Q: The target is a glutaredoxin domain-containing protein from the Bacillus cereus group.

Target sequence: MKEIILYGHDRCPYCVNAKDWLGKNSIPFLMKDITIKENADEYAQYNEQGVPLLVVKDLENQTEEKLLGFNPDSYAKKIGK

Starting antibody Fv, numbered sequentially along each chain: VH: QVQLVQSGGGLVKPGGSLRLSCAASGFTISSHSMSWIRQAPGKGLEWVSDIKADGGITEYADFVKGRLTISRDNVKNSMYLHMNSLRVEDTAVYYCARFGTDEDVWGQGTLVTVSA VL: EIVMTQSPGTLSLSPGETATLSCRASQMSPFNFLAWYQQRRGQAPRLLIYGASFRATDTPDRFRGSGSGTDFILTISRLEPEDFAVYYCQYDSVGGKTFGQGTKLEIK

Computed backbone of the complex, before any changes:
């Protein structure tokens, strides 16, 4: 069981590309707009500089991984597609 | 055709109230982040408020101080700006807008005049 | 609160010339959530540039955006008569949106 979160913003072209890729691959995910204060506070805890930021949580193994930027091959590998 | 049609402006005395309306057609208003932007006569653009797509997280500029409230009616496919305790400095043309990635949709603007 | 400062306030040029409009943010940001808008007299604003450098739908290629961090530039080459308008930069920050005060591009 994996939980997928995409931190980004609609005025970010690479964030839109990531959203489109996830949608086309029928991958459930939660979009978190980092211009919203609560989401910005969450995003800050990952200590990254930039968007999109993909966070993949493996709830069964209690692990998480993060990917900065959008790369389809990297996304597919981490999500298991 | 995608459009936003505004109504509800007018002349009001200081301390008064108005409700501005913004009706969407050609798209579902709840699927997008929506904004109110104002422009005082001869002045620049000023952001007032947002309502976010995902069920209504709202954000307001600091000058609002609880006097203006954004809301959305998904059945009527409309957004509103509820204006209370109005001041002379609130006199402006108020625009509703759908902010997108590579294209925005803007309403035609509604004049609100606050004068004694 | 982030403040967006545009310069110059007014720019007087002739058709065919190149305009350079500047927008500076009061705080550094790792994101290029910067847009440029054109507003002709009596009209609602029109999106020209988003993501600092990407042209919006139907924006002519003579409009070019650049910059990052705190300093952003809009360049308009080969000015056409319809380009003489007011230009605003706009930034999406945490908790809100901020517009610059505008640059009026007027015909000399």
């Amino acid at each position: 069981m994996k939980e997928i979160i995409l931190y980004g913003h609609d005025r970010c072209p690479y964030c839109v590309n990531a959203k489109d890729w996830l949608g086309k691959n029928s991958i459930p995910f939660l979009m978190k707009d980092i211009t919203i204060k609560e989401n910005a506070d969450e995003y800050a805890q990952y200590n990254e500089q930039g968007v999109p930021l993909l966070v993949v949580k493996d709830l069964e193994n209690q692990t998480e991984e993060k990917l900065l930027g959008f790369n389809p091959d990297s996304y597919a590998k981490k999500i298991g597609k | 055709q995608v459009q936003l049609v505004q109504s509800g402006g007018g002349l009001v005395k200081p301390g008064g109230s108005l409700r501005l309306s913004c009706a969407a057609s050609g798209f579902t208003i709840s699927s997008h982040s929506m904004s109110w932007i104002r422009q005082a006569p001869g002045k620049g653009l000023e952001w007032v408020s947002d309502i976010k797509a995902d069920g209504g997280i709202t954000e307001y500029a600091d000058f609002v101080k609880g006097r203006l409230t954004i809301s959305r009616d998904n059945v009527k496919n409309s957004m509103y700006l509820h204006m209370n305790s109005l001041r002379v400095e609130d006199t402006a043309v108020y625009y509703c807008a759908r902010f997108g990635t590579d294209e925005d949709v803007w309403g035609q603007g509604t004049l609100v005049t606050v004068s004694a | 609160e982030i403040v967006m400062t545009q310069s110059p306030g007014t720019l007087s040029l002739s058709p065919g010339e190149t305009a350079t409009l500047s927008c500076r943010a009061s705080q550094m940001s790792p994101f290029n959530f910067l847009a440029w808008y054109q507003q002709r007299r009596g009209q609602a604003p029109r999106l020209l540039i988003y993501g600092a450098s990407f042209r919006a739908t139907d924006t002519p290629d003579r409009f070019r955006g650049s910059g990052s961090g705190t300093d952003f530039i809009l360049t308009i080459s080969r000015l056409e008569p319809e380009d003489f308008a007011v230009y605003y930069c706009q930034y999406d920050s945490v908790g809100g949106k901020t517009f610059g005060q505008g640059t009026k591009l007027e015909i000399k």

Nothing here is measured: all structures and effects on binding are model predictions.

The first trial is heavy-chain D54->E, at a CDR-H2 position with no steady target contact. What happens?

A: Computed binding goes up, making this the current lead. E54 has no steady contact either, so contacts don't explain the gain.

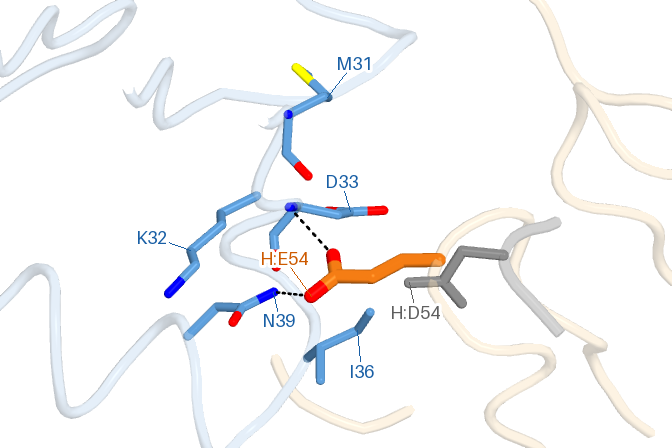
Heavy-chain D54->E near target D33, I36 and N39, with the old side chain gray, the new one orange and target residues blue. Each close-up shows one of several predicted models, with close polar atoms joined by dashes; the text goes by what most predictions agree on, which may be fewer bonds.

Q: What about reverting heavy-chain E54->D and adding G100->M in CDR-H3, where the glycine backbone hydrogen-bonds to target R11?

A: The pair is expected to hurt. M100 only grazes target D10 and R11, losing that bond, but the reversion may also contribute.

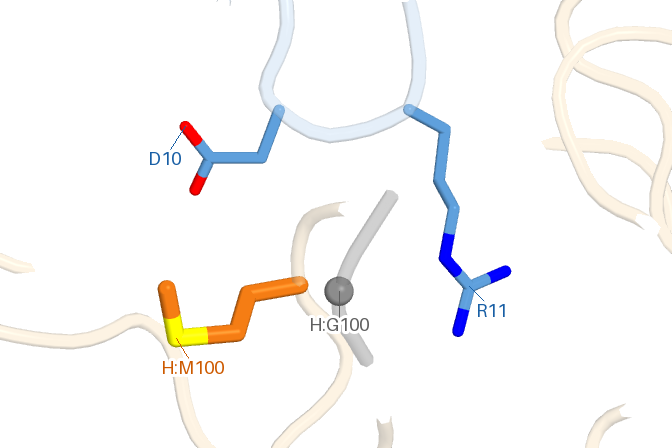
Heavy-chain G100->M with target D10 and R11.

Q: Next come heavy-chain G100->Y and D104->E, with light-chain F31->L and Q90->M. G100, D104 and Q90 all bond to target R11, D104 through a salt bridge. F31, in CDR-L1, lies against target I34, Y43, G50 and V51.

A: Computed binding falls sharply. Y100 meets target D10 and V16, but E104 and M90 lose contact, and L31 reaches only I34 and T35. Stripping polar partners from R11 and shrinking the aromatic are both plausible costs.

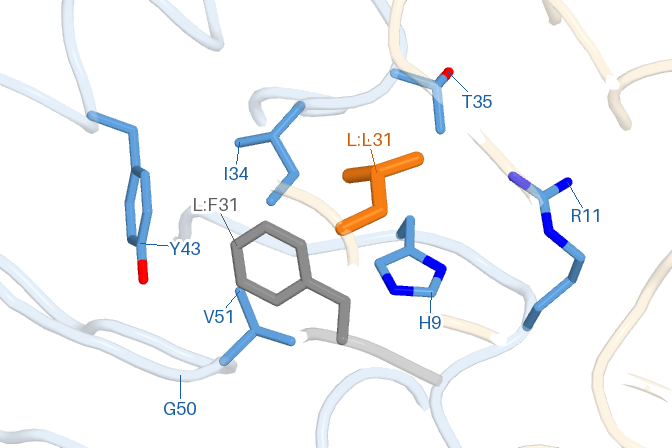
Light-chain F31->L with target I34, T35, Y43, G50 and V51.

Q: And heavy-chain E54->W and D104->Y, with light-chain F31->W and Y50->F? Besides the D104 and F31 contacts, this involves framework Y50, which rests on target P13.

A: The calculation strongly disfavors them. The pose shifts, with W54 against a patch including target C15, K19 and M31. Y104 cannot form the salt bridge, W31 leaves Y43, and F50 loses P13. The new packing apparently cannot compensate.

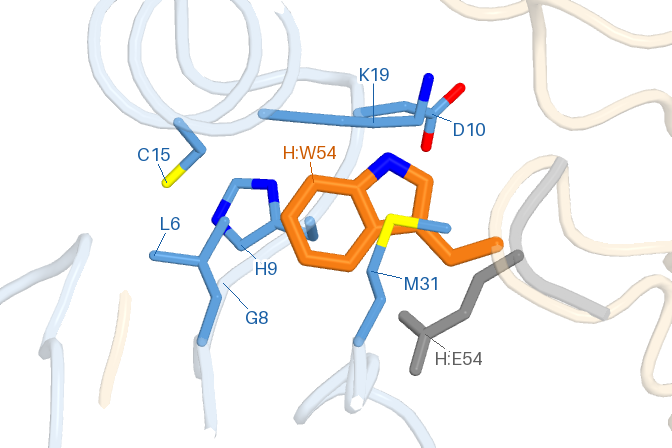
Heavy-chain E54->W with target C15, K19 and M31, the old binder laid onto the new pose.

Q: Suppose light-chain F31->W and Y50->R join heavy-chain S33->I and E59->V? S33, in CDR-H1, brushes target D10; E59, in CDR-H2, brushes T35 and I36.

A: Computed binding drops steeply. W31 and R50 keep their predecessors' partners, I33 makes only glancing contact, and V59 none. Light-chain G95 loses its backbone bond to target T35, suggesting a disturbed CDR-L3.

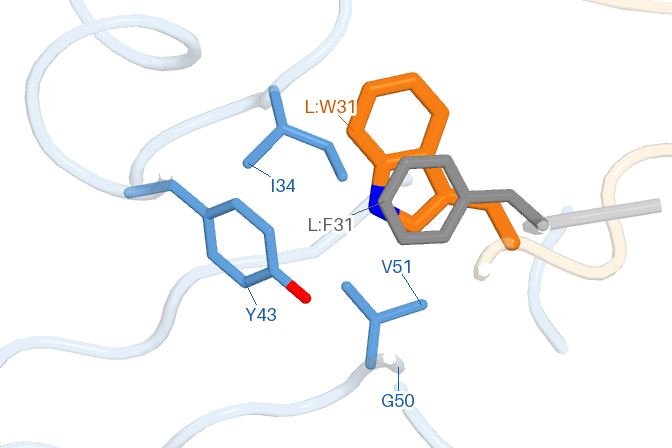
Light-chain F31->W with target I34, Y43, G50 and V51.

Q: How do heavy-chain F99->Y and T101->F fare with light-chain F33->H and V94->H? In CDR-H3, F99 touches target R11, while T101 bonds to D10's backbone and touches V16. F33, in CDR-L1, contacts target H9, I34, T35 and V51; V94, in CDR-L3, contacts T35, K37 and A40.

A: They are expected to hurt badly. The model cannot place the antibody reliably, so no contacts are available to explain why.

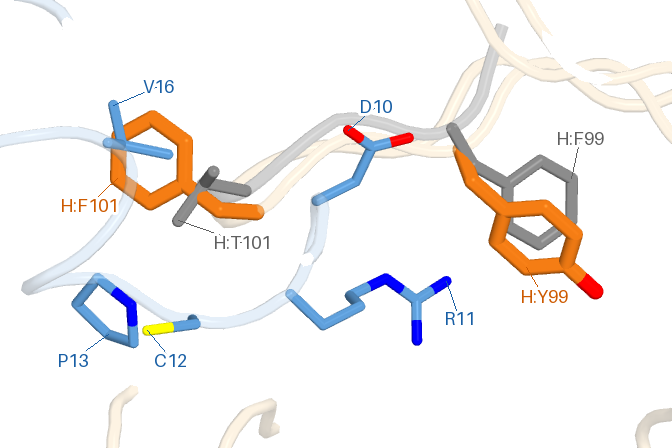
Heavy-chain T101->F and F99->Y with target D10, R11 and V16.

Q: What does heavy-chain F99->L do alone, replacing the ring against target R11?

A: Computed binding is essentially unchanged, and the current lead stays. L99 hardly reaches R11, so the ring seems dispensable.

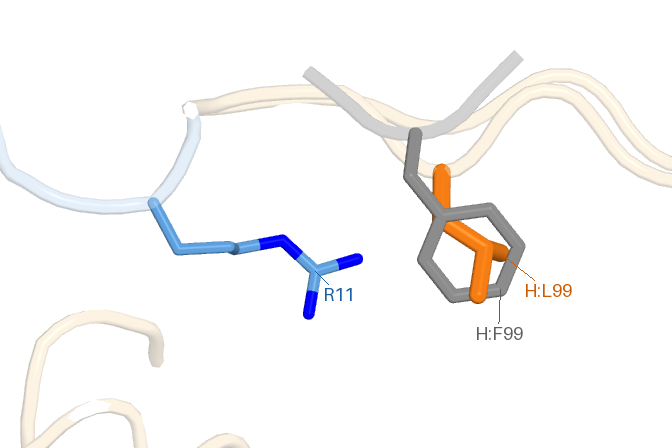
Heavy-chain F99->L with target R11.

Q: Now F99->L comes with heavy-chain G55->R and T101->G, plus light-chain F33->L. G55, in CDR-H2, has no steady contact; T101 meets target D10 and V16, and F33 sits by H9 and I34.

A: This set is favored by the calculation, and all four carry forward. R55 forms a salt bridge with target E38, as does heavy-chain K52 with D33. G101's backbone bonds to D10 and R11, and L33 lies against H9, R11 and C12. These gains may outweigh hydrogen bonds lost from heavy-chain G100 and light-chain Q90 and D92, though no single mutation can be credited.

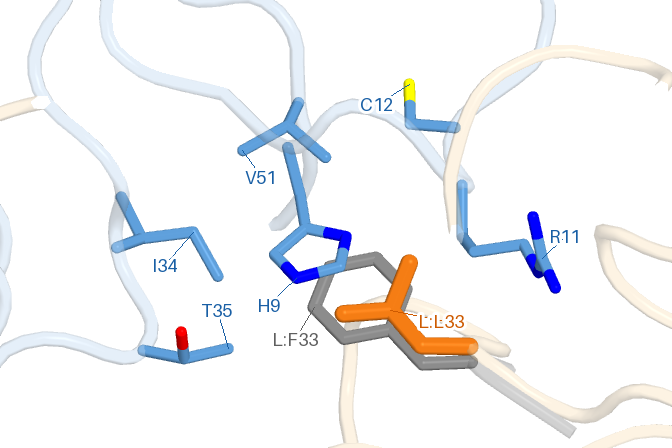
Light-chain F33->L with target H9, R11, C12 and I34.

Q: What of heavy-chain K52->H with light-chain L33->S? Besides bridging to target D33, K52 in CDR-H2 hydrogen-bonds to T35 and touches I36. L33 covers H9, R11 and C12.

A: Computed binding goes down. H52 keeps only I36, and S33 scarcely touches H9 and R11. Histidine is shorter than lysine and mostly neutral, while serine probably leaves a gap.

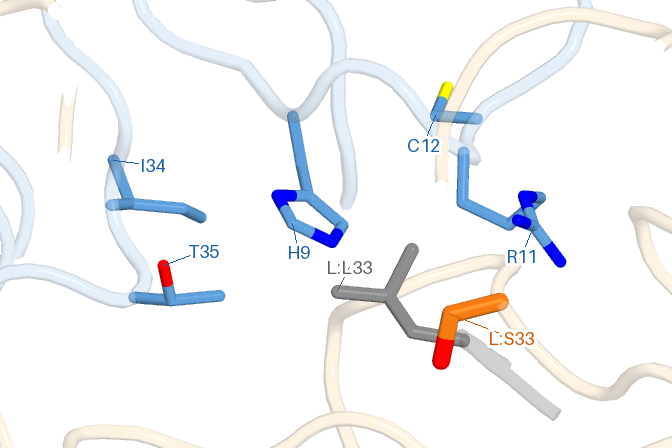
Light-chain L33->S with target H9, R11 and C12.

Q: And heavy-chain E59->D, shortening the residue that skims target T35 and I36?

A: The prediction is about level, so it is not kept. D59 loses contact and K52's salt bridge disappears, which suggests that bridge alone is not decisive.

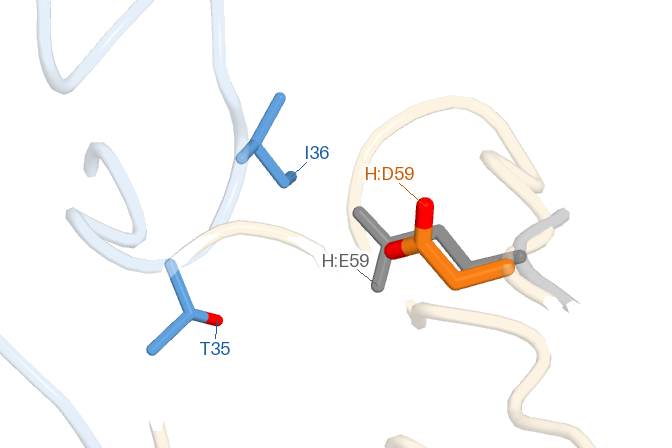
Heavy-chain E59->D with target T35 and I36.

Q: Another trial combines E59->D with heavy-chain K52->F and R55->K, and light-chain Y50->L. K52 bonds to target D33 and T35, R55 pairs with E38, and Y50 touches R11 and P13.

A: It is heavily disfavored by the calculation. L50 keeps its partners, but F52 touches D33 and I36 without bonding, and K55 misses E38. Heavy-chain E54 also loses the contacts it has by now with target D33, I36 and N39. CDR-H2's polar network seems to unravel.

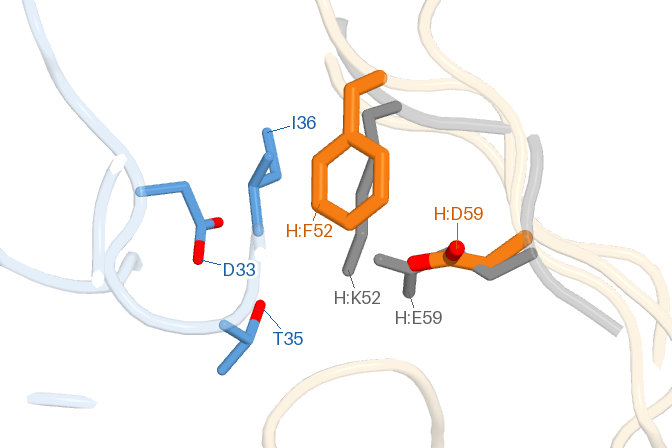
Heavy-chain K52->F and E59->D with target D33, T35 and I36.

Q: What if heavy-chain K52->F is paired instead with light-chain L33->I, changing the leucine beside target H9, R11 and C12?

A: Again, computed binding falls a long way. I33 misses C12, and the K52 bonds and E54 contacts vanish as before. The repeated pattern points toward F52, without isolating it.

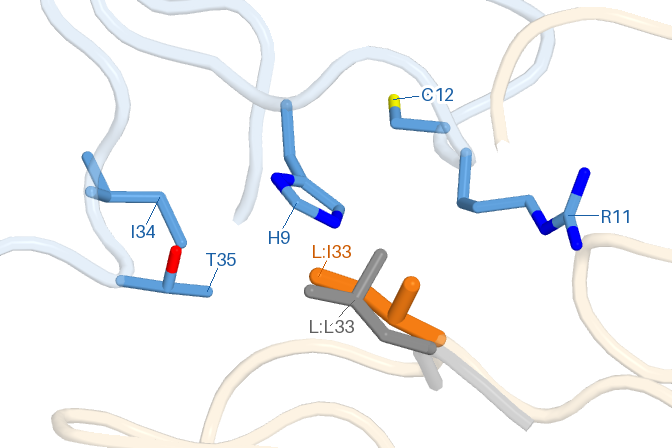
Light-chain L33->I with target H9, R11 and C12.

Q: Consider heavy-chain G100->Y with light-chain P30->R. G100 now only grazes target D10 and R11; P30, in CDR-L1, has no steady contact.

A: Together they are expected to help, and both join the current lead. Y100 lies against target D10 and V16, and R30 hydrogen-bonds to E48's backbone. Either added contact could matter. Y100's earlier appearance in a losing set shows why grouped mutations are hard to judge.

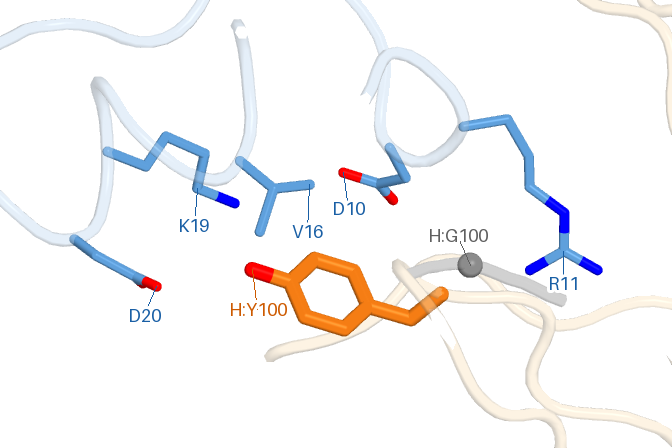
Heavy-chain G100->Y with target D10, R11 and V16.

Q: How about heavy-chain H32->Y in CDR-H1, with light-chain S29->V in CDR-L1 and A52->V and A56->G in CDR-L2? None of these positions steadily touches the target.

A: Computed binding rises, and all four are kept. The new residues make no steady contact either, though light-chain F31 gains target Q49. An indirect effect on loop shape is possible.

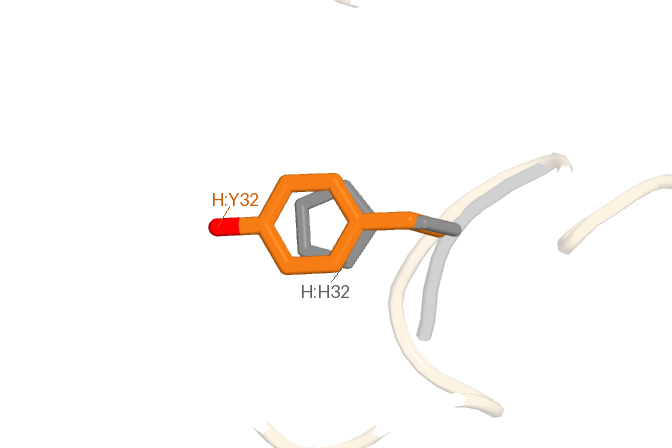
Heavy-chain H32->Y, with no target residue close enough to draw.

Q: Take heavy-chain Y100->V and G101->R with light-chain F31->L and D92->L. Y100 contacts target D10 and V16, G101 bonds to D10 and R11, F31 spans the Y43 patch, and D92 in CDR-L3 touches H9.

A: A large loss of binding is predicted. R101 keeps the backbone bonds and adds C12 and P13, but V100 loses V16, L31 retains only I34 and G50, and L92 trades H9 for T35. The smaller replacements for the aromatics probably cover too little surface.

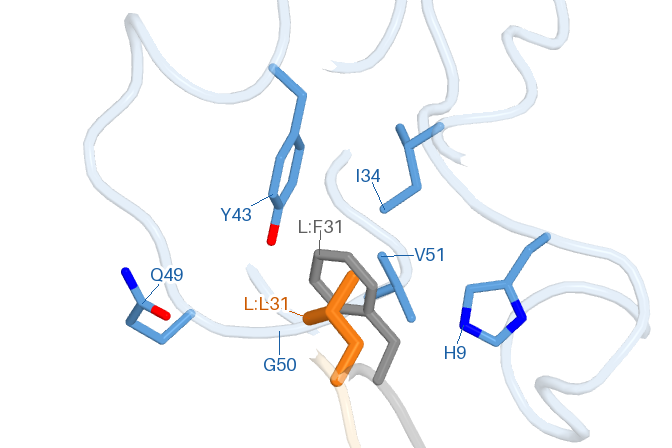
Light-chain F31->L with target I34, Y43, Q49, G50 and V51.

Q: And heavy-chain E54->Y and Y100->S with light-chain F31->N and G51->E? Alongside the two aromatics, this changes E54, bonded to target N39 and D33's backbone, and G51, which brushes R11 and P13 from CDR-L2.

A: The calculation is firmly against it. Y54 spreads over target L30, M31 and K32 while keeping N39, and E51 bonds to H9. However, S100 and N31 make only faint contact, so lost aromatic packing may again dominate.

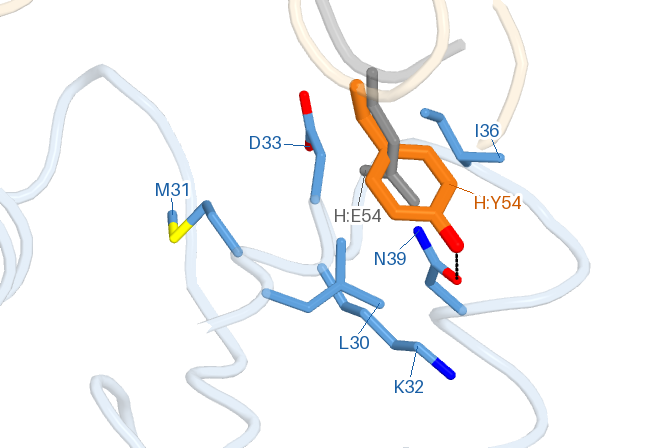
Heavy-chain E54->Y with target L30, M31, K32, D33 and N39.

Q: What about heavy-chain Y100->K and G101->R, at the CDR-H3 positions facing target D10, R11 and V16?

A: Computed binding declines. R101 preserves the backbone bonds, touches P13 and V16, and hydrogen-bonds to N17, but K100 makes little contact. Losing the ring may be the cost, or added positive charge near target R11.

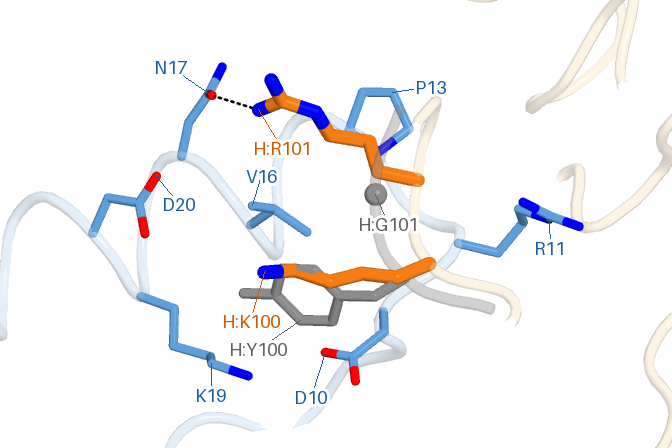
Heavy-chain G101->R and Y100->K with target D10, R11, V16 and N17.

Q: Which design is best overall?

A: The lead from the trial with heavy-chain H32->Y, whose predicted binding is far better than the start's, with a confidently modelled interface. It carries heavy-chain Y32, E54, R55, L99, Y100 and G101, and light-chain V29, R30, L33, V52 and G56.

Final sequence: VH: QVQLVQSGGGLVKPGGSLRLSCAASGFTISSYSMSWIRQAPGKGLEWVSDIKAERGITEYADFVKGRLTISRDNVKNSMYLHMNSLRVEDTAVYYCARLYGDEDVWGQGTLVTVSA VL: EIVMTQSPGTLSLSPGETATLSCRASQMVRFNLLAWYQQRRGQAPRLLIYGVSFRGTDTPDRFRGSGSGTDFILTISRLEPEDFAVYYCQYDSVGGKTFGQGTKLEIK

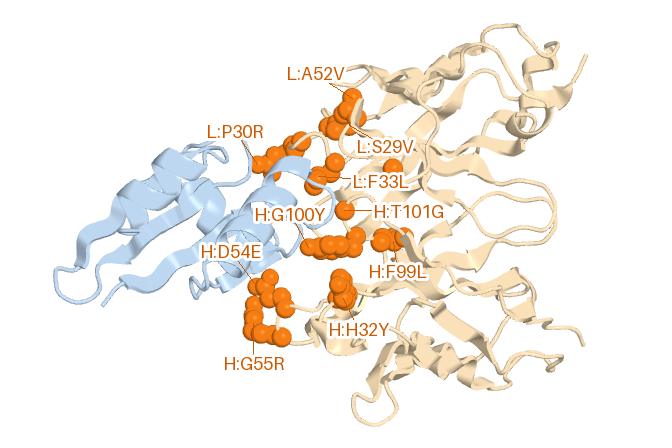
The final complex, with the target pale blue, the binder pale orange and side chains that differ from the start as orange spheres.

Q: What does this target want from a binder?

A: The predictions favor surrounding target R11 with an acid at heavy-chain D104, backbone bonding from G101, and the light-chain tyrosines Y37 and Y50. They favor aromatics at heavy-chain Y100, against target D10 and V16, and light-chain F31, against I34, Y43 and V51. Leucine suits light-chain position 33, beside target H9 and C12.

For the target stretch from D33 to N39, they favor long, charged side chains at heavy-chain K52, E54 and R55, with light-chain V94 and G95 holding T35.

They disfavor sets that shrink those aromatics, replace D104, or put a ring at heavy-chain position 52, although these mutations only appear in combinations. Heavy-chain positions 59 and 99 look tolerant of modest changes.